Substitutions in a nanobody against a Nocardia MmcQ/YjbR family protein

The target is an MmcQ/YjbR family DNA-binding protein from Nocardia, and the sequence used here may be one domain of it. The binder is a nanobody (VHH) of 122 residues.

Target sequence: MPIFKVAGKLFLTLPEEETSMAVRCPIVDRDELVLAEPAKFWIADHEANNPWVRVRLAALDDREELTAIVTDSWRLAAPRALLEDAGS

Starting nanobody: EVQLQASGGGLVQAGGSLRLSCAASGSISKIVKVAWYRQSPGKERELVAKSLARRTTYADSVKGRFTISNDAAKNTVDLQMNSLKPEDTAVYYCNAKFVRRSGDPVEREDVWGQGTQVTVSS

Predicted structure:
């Protein structure tokens, strides 16, 4: 299973089929995503209390949506010093 | 029971600005997704802007010129349209998904507002 880290913190995994991904997402935002777009997003049973969301890749509208989802997860995992250098 | 009212359309010269507004009324707990679509005669309806989970996305043709914003306290969502072009002429529709107030599991509704005409003259 491919995994992706920034500064030792996991922000992206790809299950074996590589048809979906898991990313960091605040629980409030995750719950809104699943409610609004259940064809794209779901919650894995073992992640119910953790700030992670599952994403069905084929259901995404375009590459820009994919990039935004991954970037948001990366920013949640990145240390503050790296975010300040990259964003400011 | 939930209703959307779109307003703010009109005639404007190229380079001008308009602000469309989409107001929600009825018994709702919160809006979870808002989108603006437009349709020109003879063409299919296209997504213009979407707001979901505090992220906004825009069609390439309007990026940098249009801005979606909301007032969660009043359940309104606006579309600020700047640097308008004749190609932006269309009927604009708002669409939203809501969480209804309930004692049972959360229910969602997908609601459309009436269209508002935007005409941009050259």
């Amino acid at each position: 299973m491919p995994i992706f880290k920034v500064a030792g913190k996991l922000f992206l995994t790809l299950p074996e089929e590589e048809t979906s991904m898991a990313v960091r997402c605040p629980i409030v935002d995750r719950d809104e995503l699943v409610l609004a777009e259940p064809a794209k997003f779901w919650i894995a049973d073992h992640e119910a209390n953790n700030p992670w969301v599952r994403v069905r890749l084929a259901a995404l509208d375009d590459r820009e949506e994919l990039t935004a989802i991954v970037t948001d997860s990366w920013r949640l995992a990145a240390p503050r010093a790296l975010l300040e250098d990259a964003g400011s | 029971e939930v209703q959307l009212q779109a307003s703010g359309g009109g005639l404007v010269q190229a380079g001008g600005s308009l602000r469309l507004s989409c107001a929600a009324s009825g018994s709702i707990s919160k809006i979870v997704k808002v989108a603006w679509y437009r349709q020109s005669p003879g063409k299919e309806r296209e997504l213009v802007a979407k707001s979901l989970a505090r992220r906004t996305t825009y069609a390439d043709s309007v990026k940098g010129r249009f801005t979606i914003s909301n007032d969660a306290a009043k359940n309104t969502v606006d579309l600020q349209m700047n640097s308008l072009k004749p190609e932006d002429t269309a009927v604009y529709y708002c669409n939203a998904k809501f969480v209804r107030r309930s004692g049972d599991p959360v229910e969602r509704e997908d609601v459309w507002g009436q269209g508002t005409q935007v005409t941009v003259s050259s």

The site on the target is largely helical and acidic. One stretch carries D29, E32, L33, L35 and A36, followed by a loop with E37, P38, K40 and F41. Another runs from the loop residues D61 and D62 into a helix bearing E64, E65, A68, I69, D72 and L76. Residues are numbered sequentially along each chain, not by an antibody scheme.

All structures and binding effects here are computed, not measured, and may be mistaken. Every substitution is in the nanobody, and each trial is compared with the template, the best design up to that point.

Trial 1 is R108L in CDR3, and predicted binding is greatly improved. The arginine lies against target L35 and P38, while the leucine touches L35 and A36. Elsewhere, binder K50 gains a salt bridge to target E65, and binder K97 loses its hydrogen bond to the target A36 backbone. Leucine is a reasonable partner for this nonpolar patch, but the contacts alone do not explain so large a gain. The variant becomes the template.

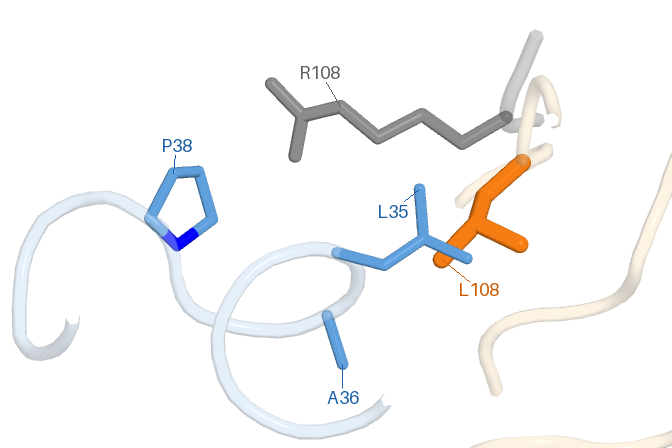
R108L beside target L35, A36 and P38, with the old side chain gray, the new one orange and the target's residues blue. Dashes in these pictures mark polar contacts in a single prediction; the discussion ignores those that don't recur across predictions.

Trial 2 combines K30R in CDR1 with R55Y in CDR2, for a predicted gain. Position 30 keeps its salt bridge to target E32. At 55, arginine touches target A68 and I69 and pairs with D72. Tyrosine gives up that charge pair and settles against L33, F41, I69 and D72, while binder L52 also reaches target F41. An aromatic ring plausibly suits this partly hydrophobic surface, though the trial cannot divide the credit. Both substitutions are carried forward.

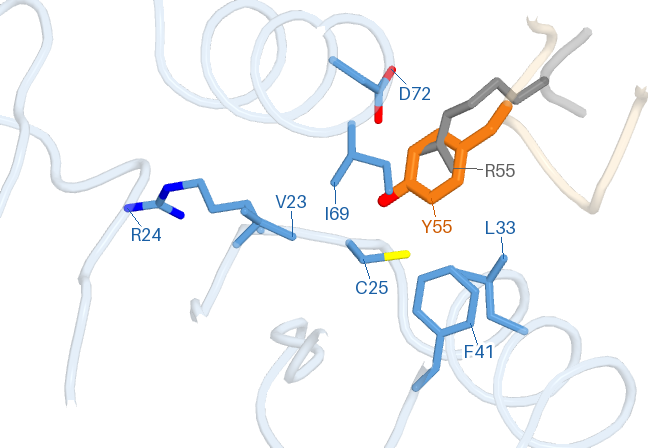
R55Y with target L33, F41, I69 and D72 among the surrounding residues.

Trial 3 makes V32W in CDR1, and computed binding goes down sharply. Tryptophan touches target A36, as valine does, and finds no new partner. Meanwhile binder K50 loses its salt bridges to target E37 and E65, though it also moves away from the like charge of K40. The bulky ring may shift how the nanobody sits. V32 stays.

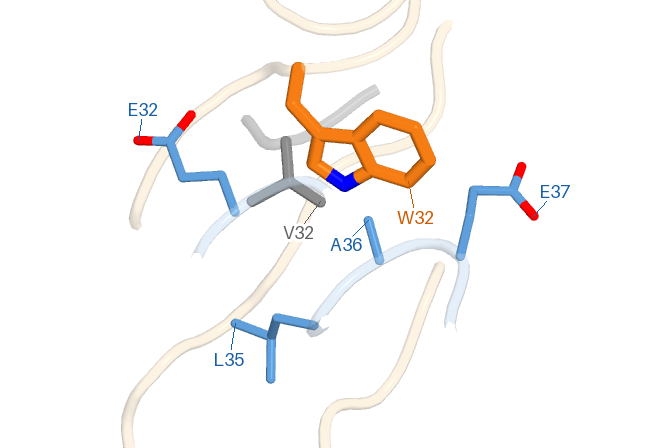
V32W near target E32, L35, A36 and E37.

Trial 4, with Y55I and T57F in CDR2, scores far below the template. Isoleucine contacts target A68, I69 and D72 but misses L33 and F41, which the tyrosine reaches. At 57, threonine's contacts with target E64 and E65 give way to phenylalanine's with E65, A68 and I69. The new ring apparently cannot make up for the one removed, although either substitution could contribute to the loss.

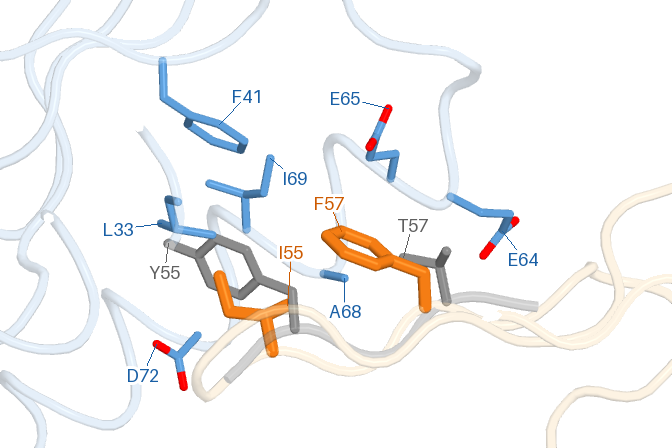
Y55I and T57F with target L33, F41, E64, E65, A68, I69 and D72.

Trial 5 brings K50R in CDR2 together with K97R, P105G and L108R in CDR3, and the predicted effect is positive. K50 pairs with target E37, D61 and E65 and sits close to K40, whereas R50 pairs with D61 and D62, clear of that like charge. Binder K33 now bridges to target D61 too, though it comes near K40.

In CDR3, position 97 hydrogen-bonds to the target A36 backbone before and after, and 105 has no lasting contact in either form. The restored R108 trades leucine's side-chain contact with target L35 for a hydrogen bond to its backbone, and rests against P38. Better charge pairing may explain the gain, but no substitution is isolated. This reversal of trial 1 suggests that the best residue at 108 depends on its surroundings. All four enter the template.

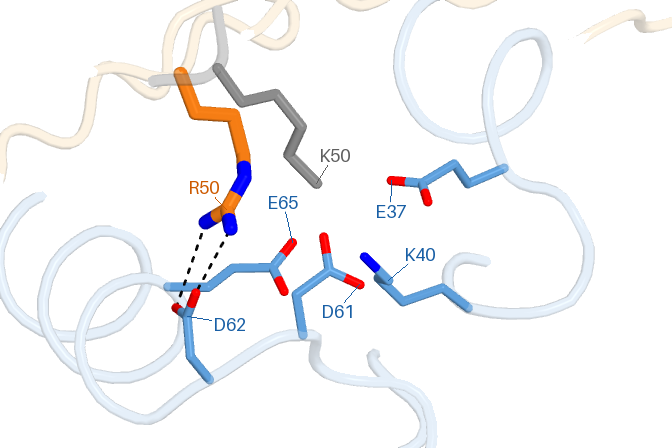
K50R with target E37, K40, D61, D62 and E65.

Trial 6 introduces K33H in CDR1 and R54K, Y55G and T56V in CDR2, giving a large predicted loss. The variant cannot be placed reliably on the target, so only the old contacts can be read. Binder K33 pairs with target E37 and D61, while binder R54 pairs with D29 and D72 and touches P26 and L76. Binder T56 only grazes target A68. Removing the ring at 55 while altering these basic residues probably takes away too much support.

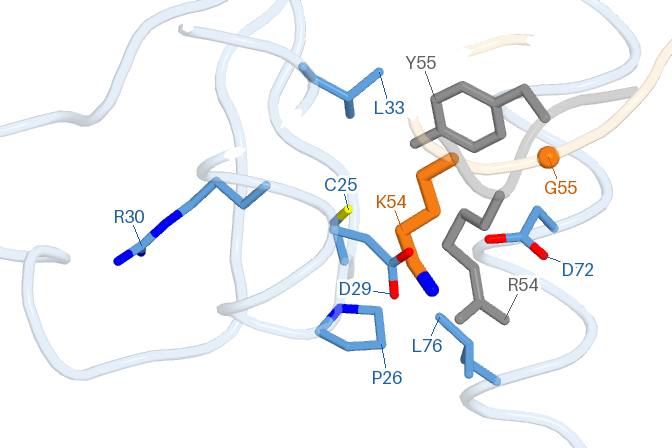
R54K and Y55G laid onto the template's pose, near target P26, D29, L33, D72 and L76.

In trial 7, R50K and Y55R restore two starting residues, and predicted binding is strongly reduced. K50 keeps target D61, exchanges D62 for E65 and again approaches K40. R55 recovers the salt bridge to target D72 but leaves L33 and F41. Binder K33 also loses target D61, and binder L52 loses F41. The pair leaves open which reversal matters more.

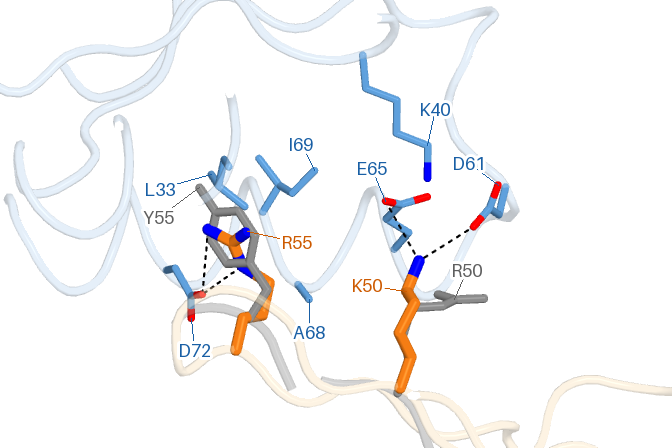
Y55R and R50K with target L33, K40, D61, E65, A68, I69 and D72.

Trial 8 tests V99L in CDR3, and predicted binding is essentially unchanged. Either side chain leans on target L35, so the extra carbon seems to add nothing useful. The template keeps valine.

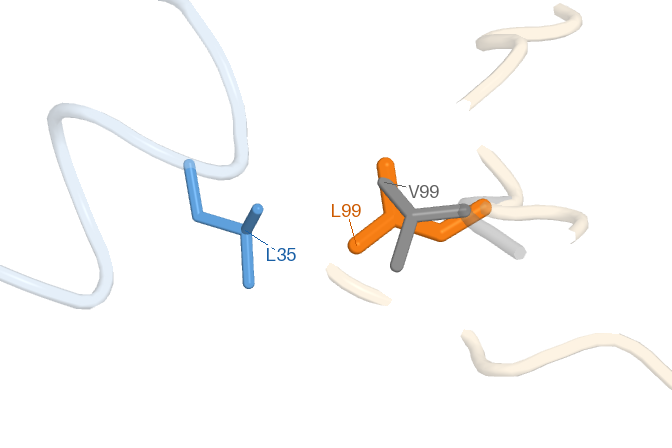
V99L beside target L35.

Trial 9 makes Y55R alone, and the predicted effect is strongly negative. Arginine again pairs with target D72 and touches A68 and I69, without reaching L33 or F41. Its neighbours suffer too: binder R50 loses target D61, binder L52 loses F41, and binder R54 loses P26. This isolates position 55 and suggests that, even on an acidic target, a well-seated ring can be worth more than a salt bridge. Y55 stays.

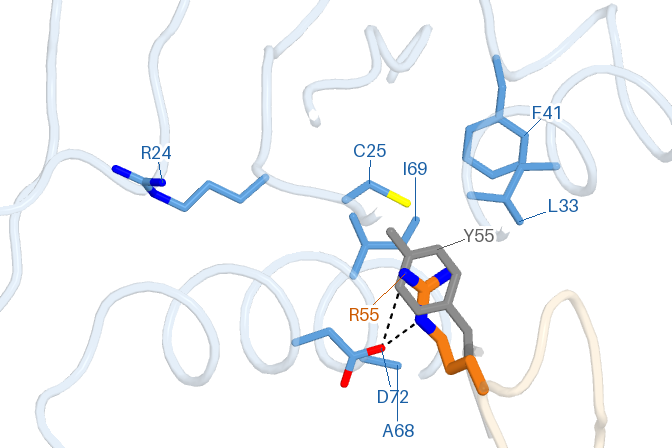
Y55R with target residues including L33, F41, A68, I69 and D72.

With Y55Q and T57P in CDR2 and R97F and R108Y in CDR3, trial 10 scores far below the template. No dependable model of the complex emerges. The substitutions remove the ring at 55, the threonine touching target E64, and the arginines that hydrogen-bond to the backbone of target A36 and L35. Proline could also distort the binder's own backbone, but the cause cannot be narrowed down.

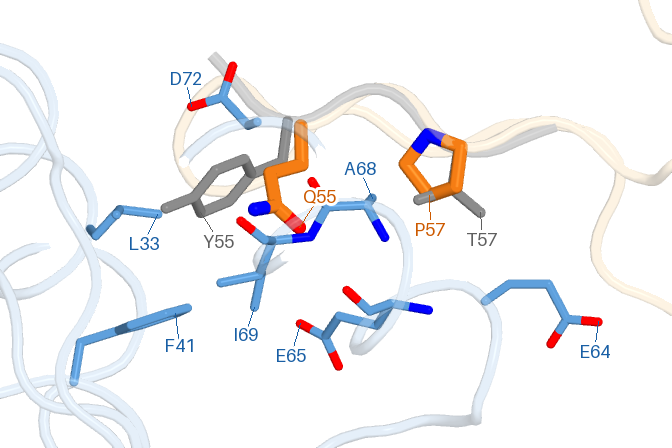
Y55Q and T57P laid onto the template's pose, near target L33, F41, E64, E65 and I69.

Trial 11 is V106P in CDR3, and computed binding stays about level. Proline preserves valine's contact with target L35, suggesting that another small nonpolar residue serves as well here. It is not adopted.

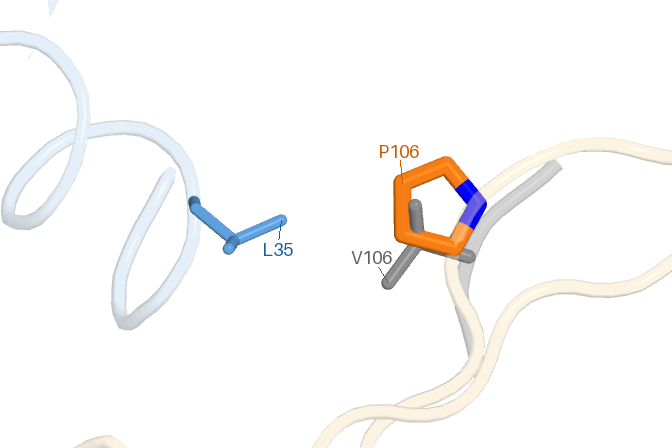
V106P beside target L35.

Trial 12 joins K33S in CDR1, A53L and Y55S in CDR2, and R108K in CDR3, and computed binding falls steeply. The variant's placement is too uncertain to give new contacts. Serines take away the charge at 33 and the ring at 55, while leucine adds bulk where binder A53 meets target E32 and L33. Lysine replaces the arginine bonded to the target L35 backbone. Any of these could contribute.

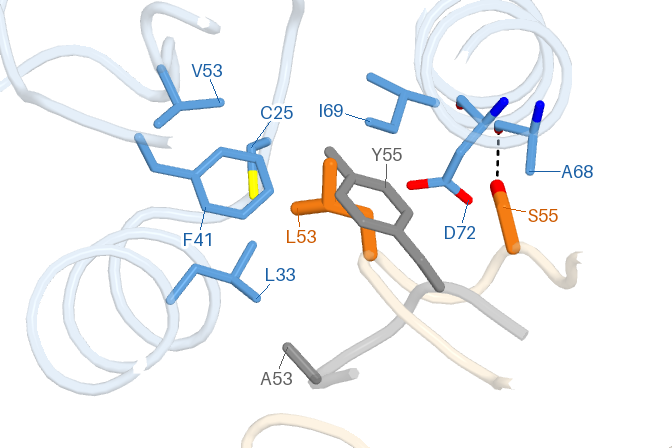
Y55S and A53L with target residues including L33, F41, A68, I69 and D72.

Trial 13 makes L52G in CDR2, with no clear change in predicted binding. Leucine lies against target L33 and F41, whereas glycine keeps no regular contact. Binder K33 also loses target D61, and binder R54 loses L76. The contacts do not explain why this costs so little, although Y55 may cover the hydrophobic patch well enough. L52 remains in the template.

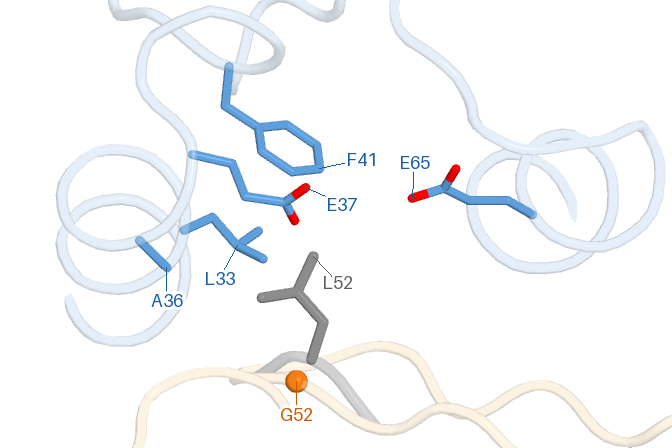
L52G with target L33, A36, E37, F41 and E65.

Trial 14, K33S alone in CDR1, brings a large predicted loss. Lysine forms salt bridges with target E37 and D61 despite the nearby K40, while the short, neutral serine engages none of them. Binder R97 picks up target E37, evidently without compensating, and binder D60 comes close to the like-charged target E64. A long, positive side chain appears important at 33, so lysine stays.

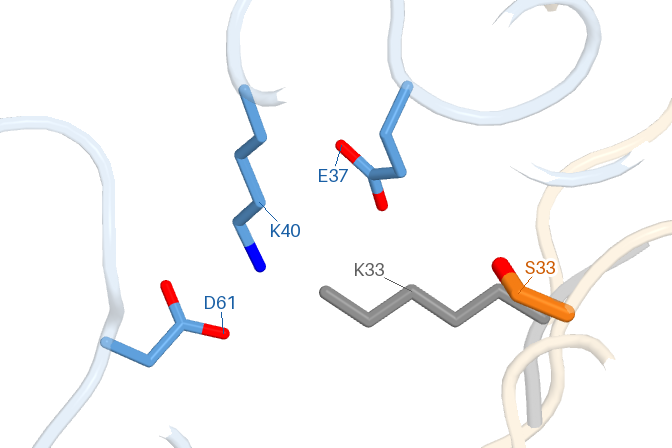
K33S with target E37, K40 and D61.

Trial 15 pairs V32Q in CDR1 with Y55M in CDR2, and predicted binding is much reduced. Valine sits against target A36, but glutamine only brushes E32, L35 and A36. Methionine contacts target A68 and I69 and loses L33, F41 and D72. Like isoleucine and arginine, it misses the surface that tyrosine spans. Hydrophobicity alone may therefore be insufficient at 55, though V32Q could share the blame.

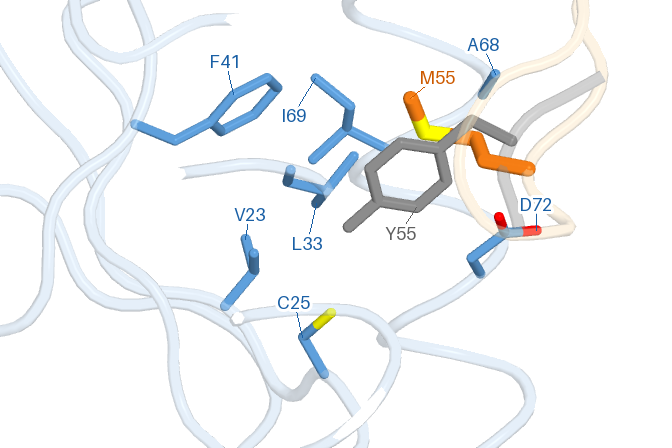
Y55M with target residues including L33, F41, A68, I69 and D72.

For trial 16, R30Y in CDR1 and R108V in CDR3, the predicted effect is heavily negative. Tyrosine forfeits the salt bridge to target E32 and finds no stable partner. Valine cannot make arginine's side-chain hydrogen bond to the target L35 backbone, loses P38, and only skims L35 and A36. Both positions lose contact, and their separate costs are unknown.

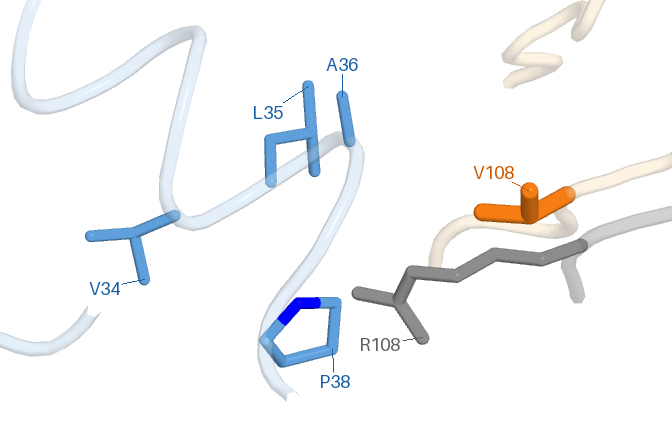
R108V with target V34, L35, A36 and P38.

Trial 17 combines R50K in CDR2 with R100D, R101I and V106I in CDR3, and scores about level with the template. This time K50 holds target D61 and D62 and adds E65. Position 100 stays out of regular contact, I101 reaches target L35 where arginine had no partner, and I106 keeps valine's contact with L35. Lysine thus seems workable at 50, although opposing effects could be cancelling. None of these is carried forward.

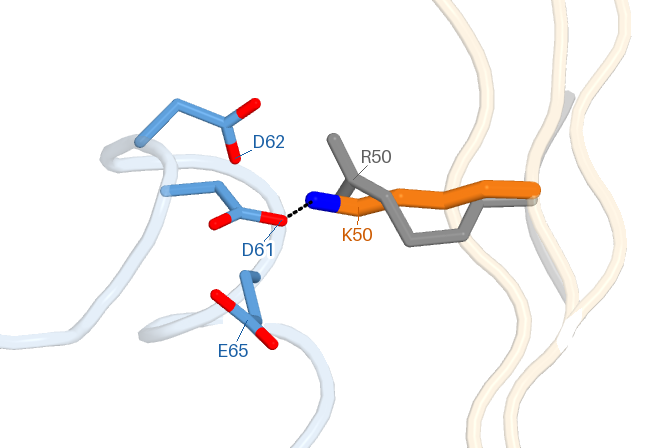
R50K with target D61, D62 and E65.

Trial 18 makes R50Y and R54E in CDR2, and computed binding goes far down. The complex is not modelled with confidence. Tyrosine removes the charge that pairs with target D61 and D62, and glutamate puts a negative charge where arginine bridges target D29 and D72. Lost attraction and added repulsion are a likely explanation, but neither substitution is tested alone.

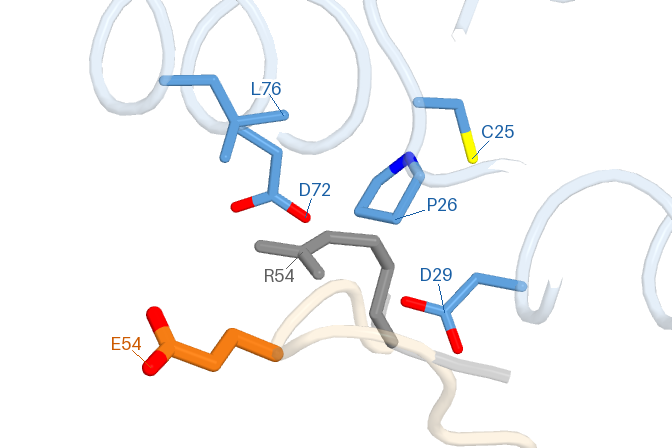
R54E with target C25, P26, D29, D72 and L76.

Trial 19 is R108K in CDR3, and predicted binding is reduced. Lysine keeps the charge but loses the hydrogen bond to the target L35 backbone, making only glancing contact with L35, A36 and P38. Since leucine also serves in an earlier template, close fit probably matters more here than charge itself. R108 stays.

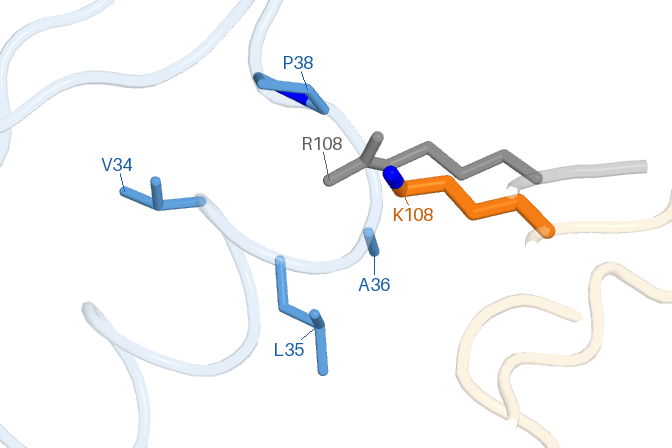
R108K with target V34, L35, A36 and P38.

The best design overall is the template from trial 5. It differs from the start by K30R, K50R, R55Y, K97R and P105G, with position 108 back at arginine. Its predicted binding is far above that of the start, and its interface is modelled with confidence.

Final nanobody: EVQLQASGGGLVQAGGSLRLSCAASGSISRIVKVAWYRQSPGKERELVARSLARYTTYADSVKGRFTISNDAAKNTVDLQMNSLKPEDTAVYYCNARFVRRSGDGVEREDVWGQGTQVTVSS

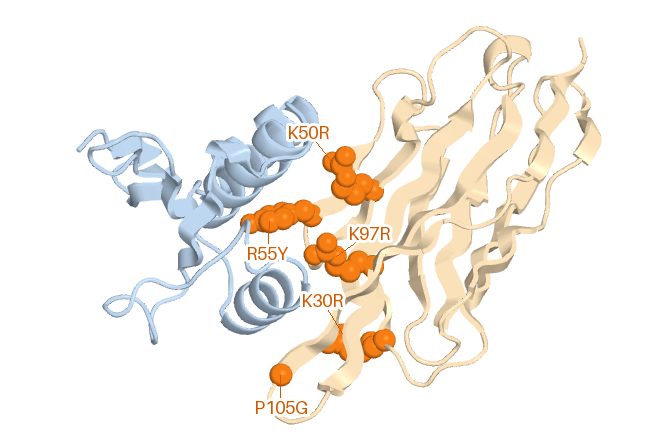
The whole final complex, with the target pale blue, the binder pale orange and the side chains that differ from the start as orange spheres.

Against this target, the predictions favor an aromatic contact surrounded by well-placed positive charges. The clearest preferences are binder Y55, spanning target L33, F41, I69 and D72, and binder K33, pairing with target E37 and D61. The favored design also has basic residues at 30 for target E32, at 50 for D61 and D62, and at 54 for D29 and D72, though the evidence for these comes from combined substitutions.

In CDR3, the predictions favor R108 over lysine for its fit to the target L35 backbone and P38, with binder R97 bonding to the target A36 backbone. Modest nonpolar side chains at binder 99 and 106 suffice against target L35, and the leucine at binder 52 appears dispensable. The predictions argue against a bulky ring at binder 32, removing the charge at 33, stripping the basic residues from 50 and 54 together, and trading the tyrosine at 55 for a salt bridge.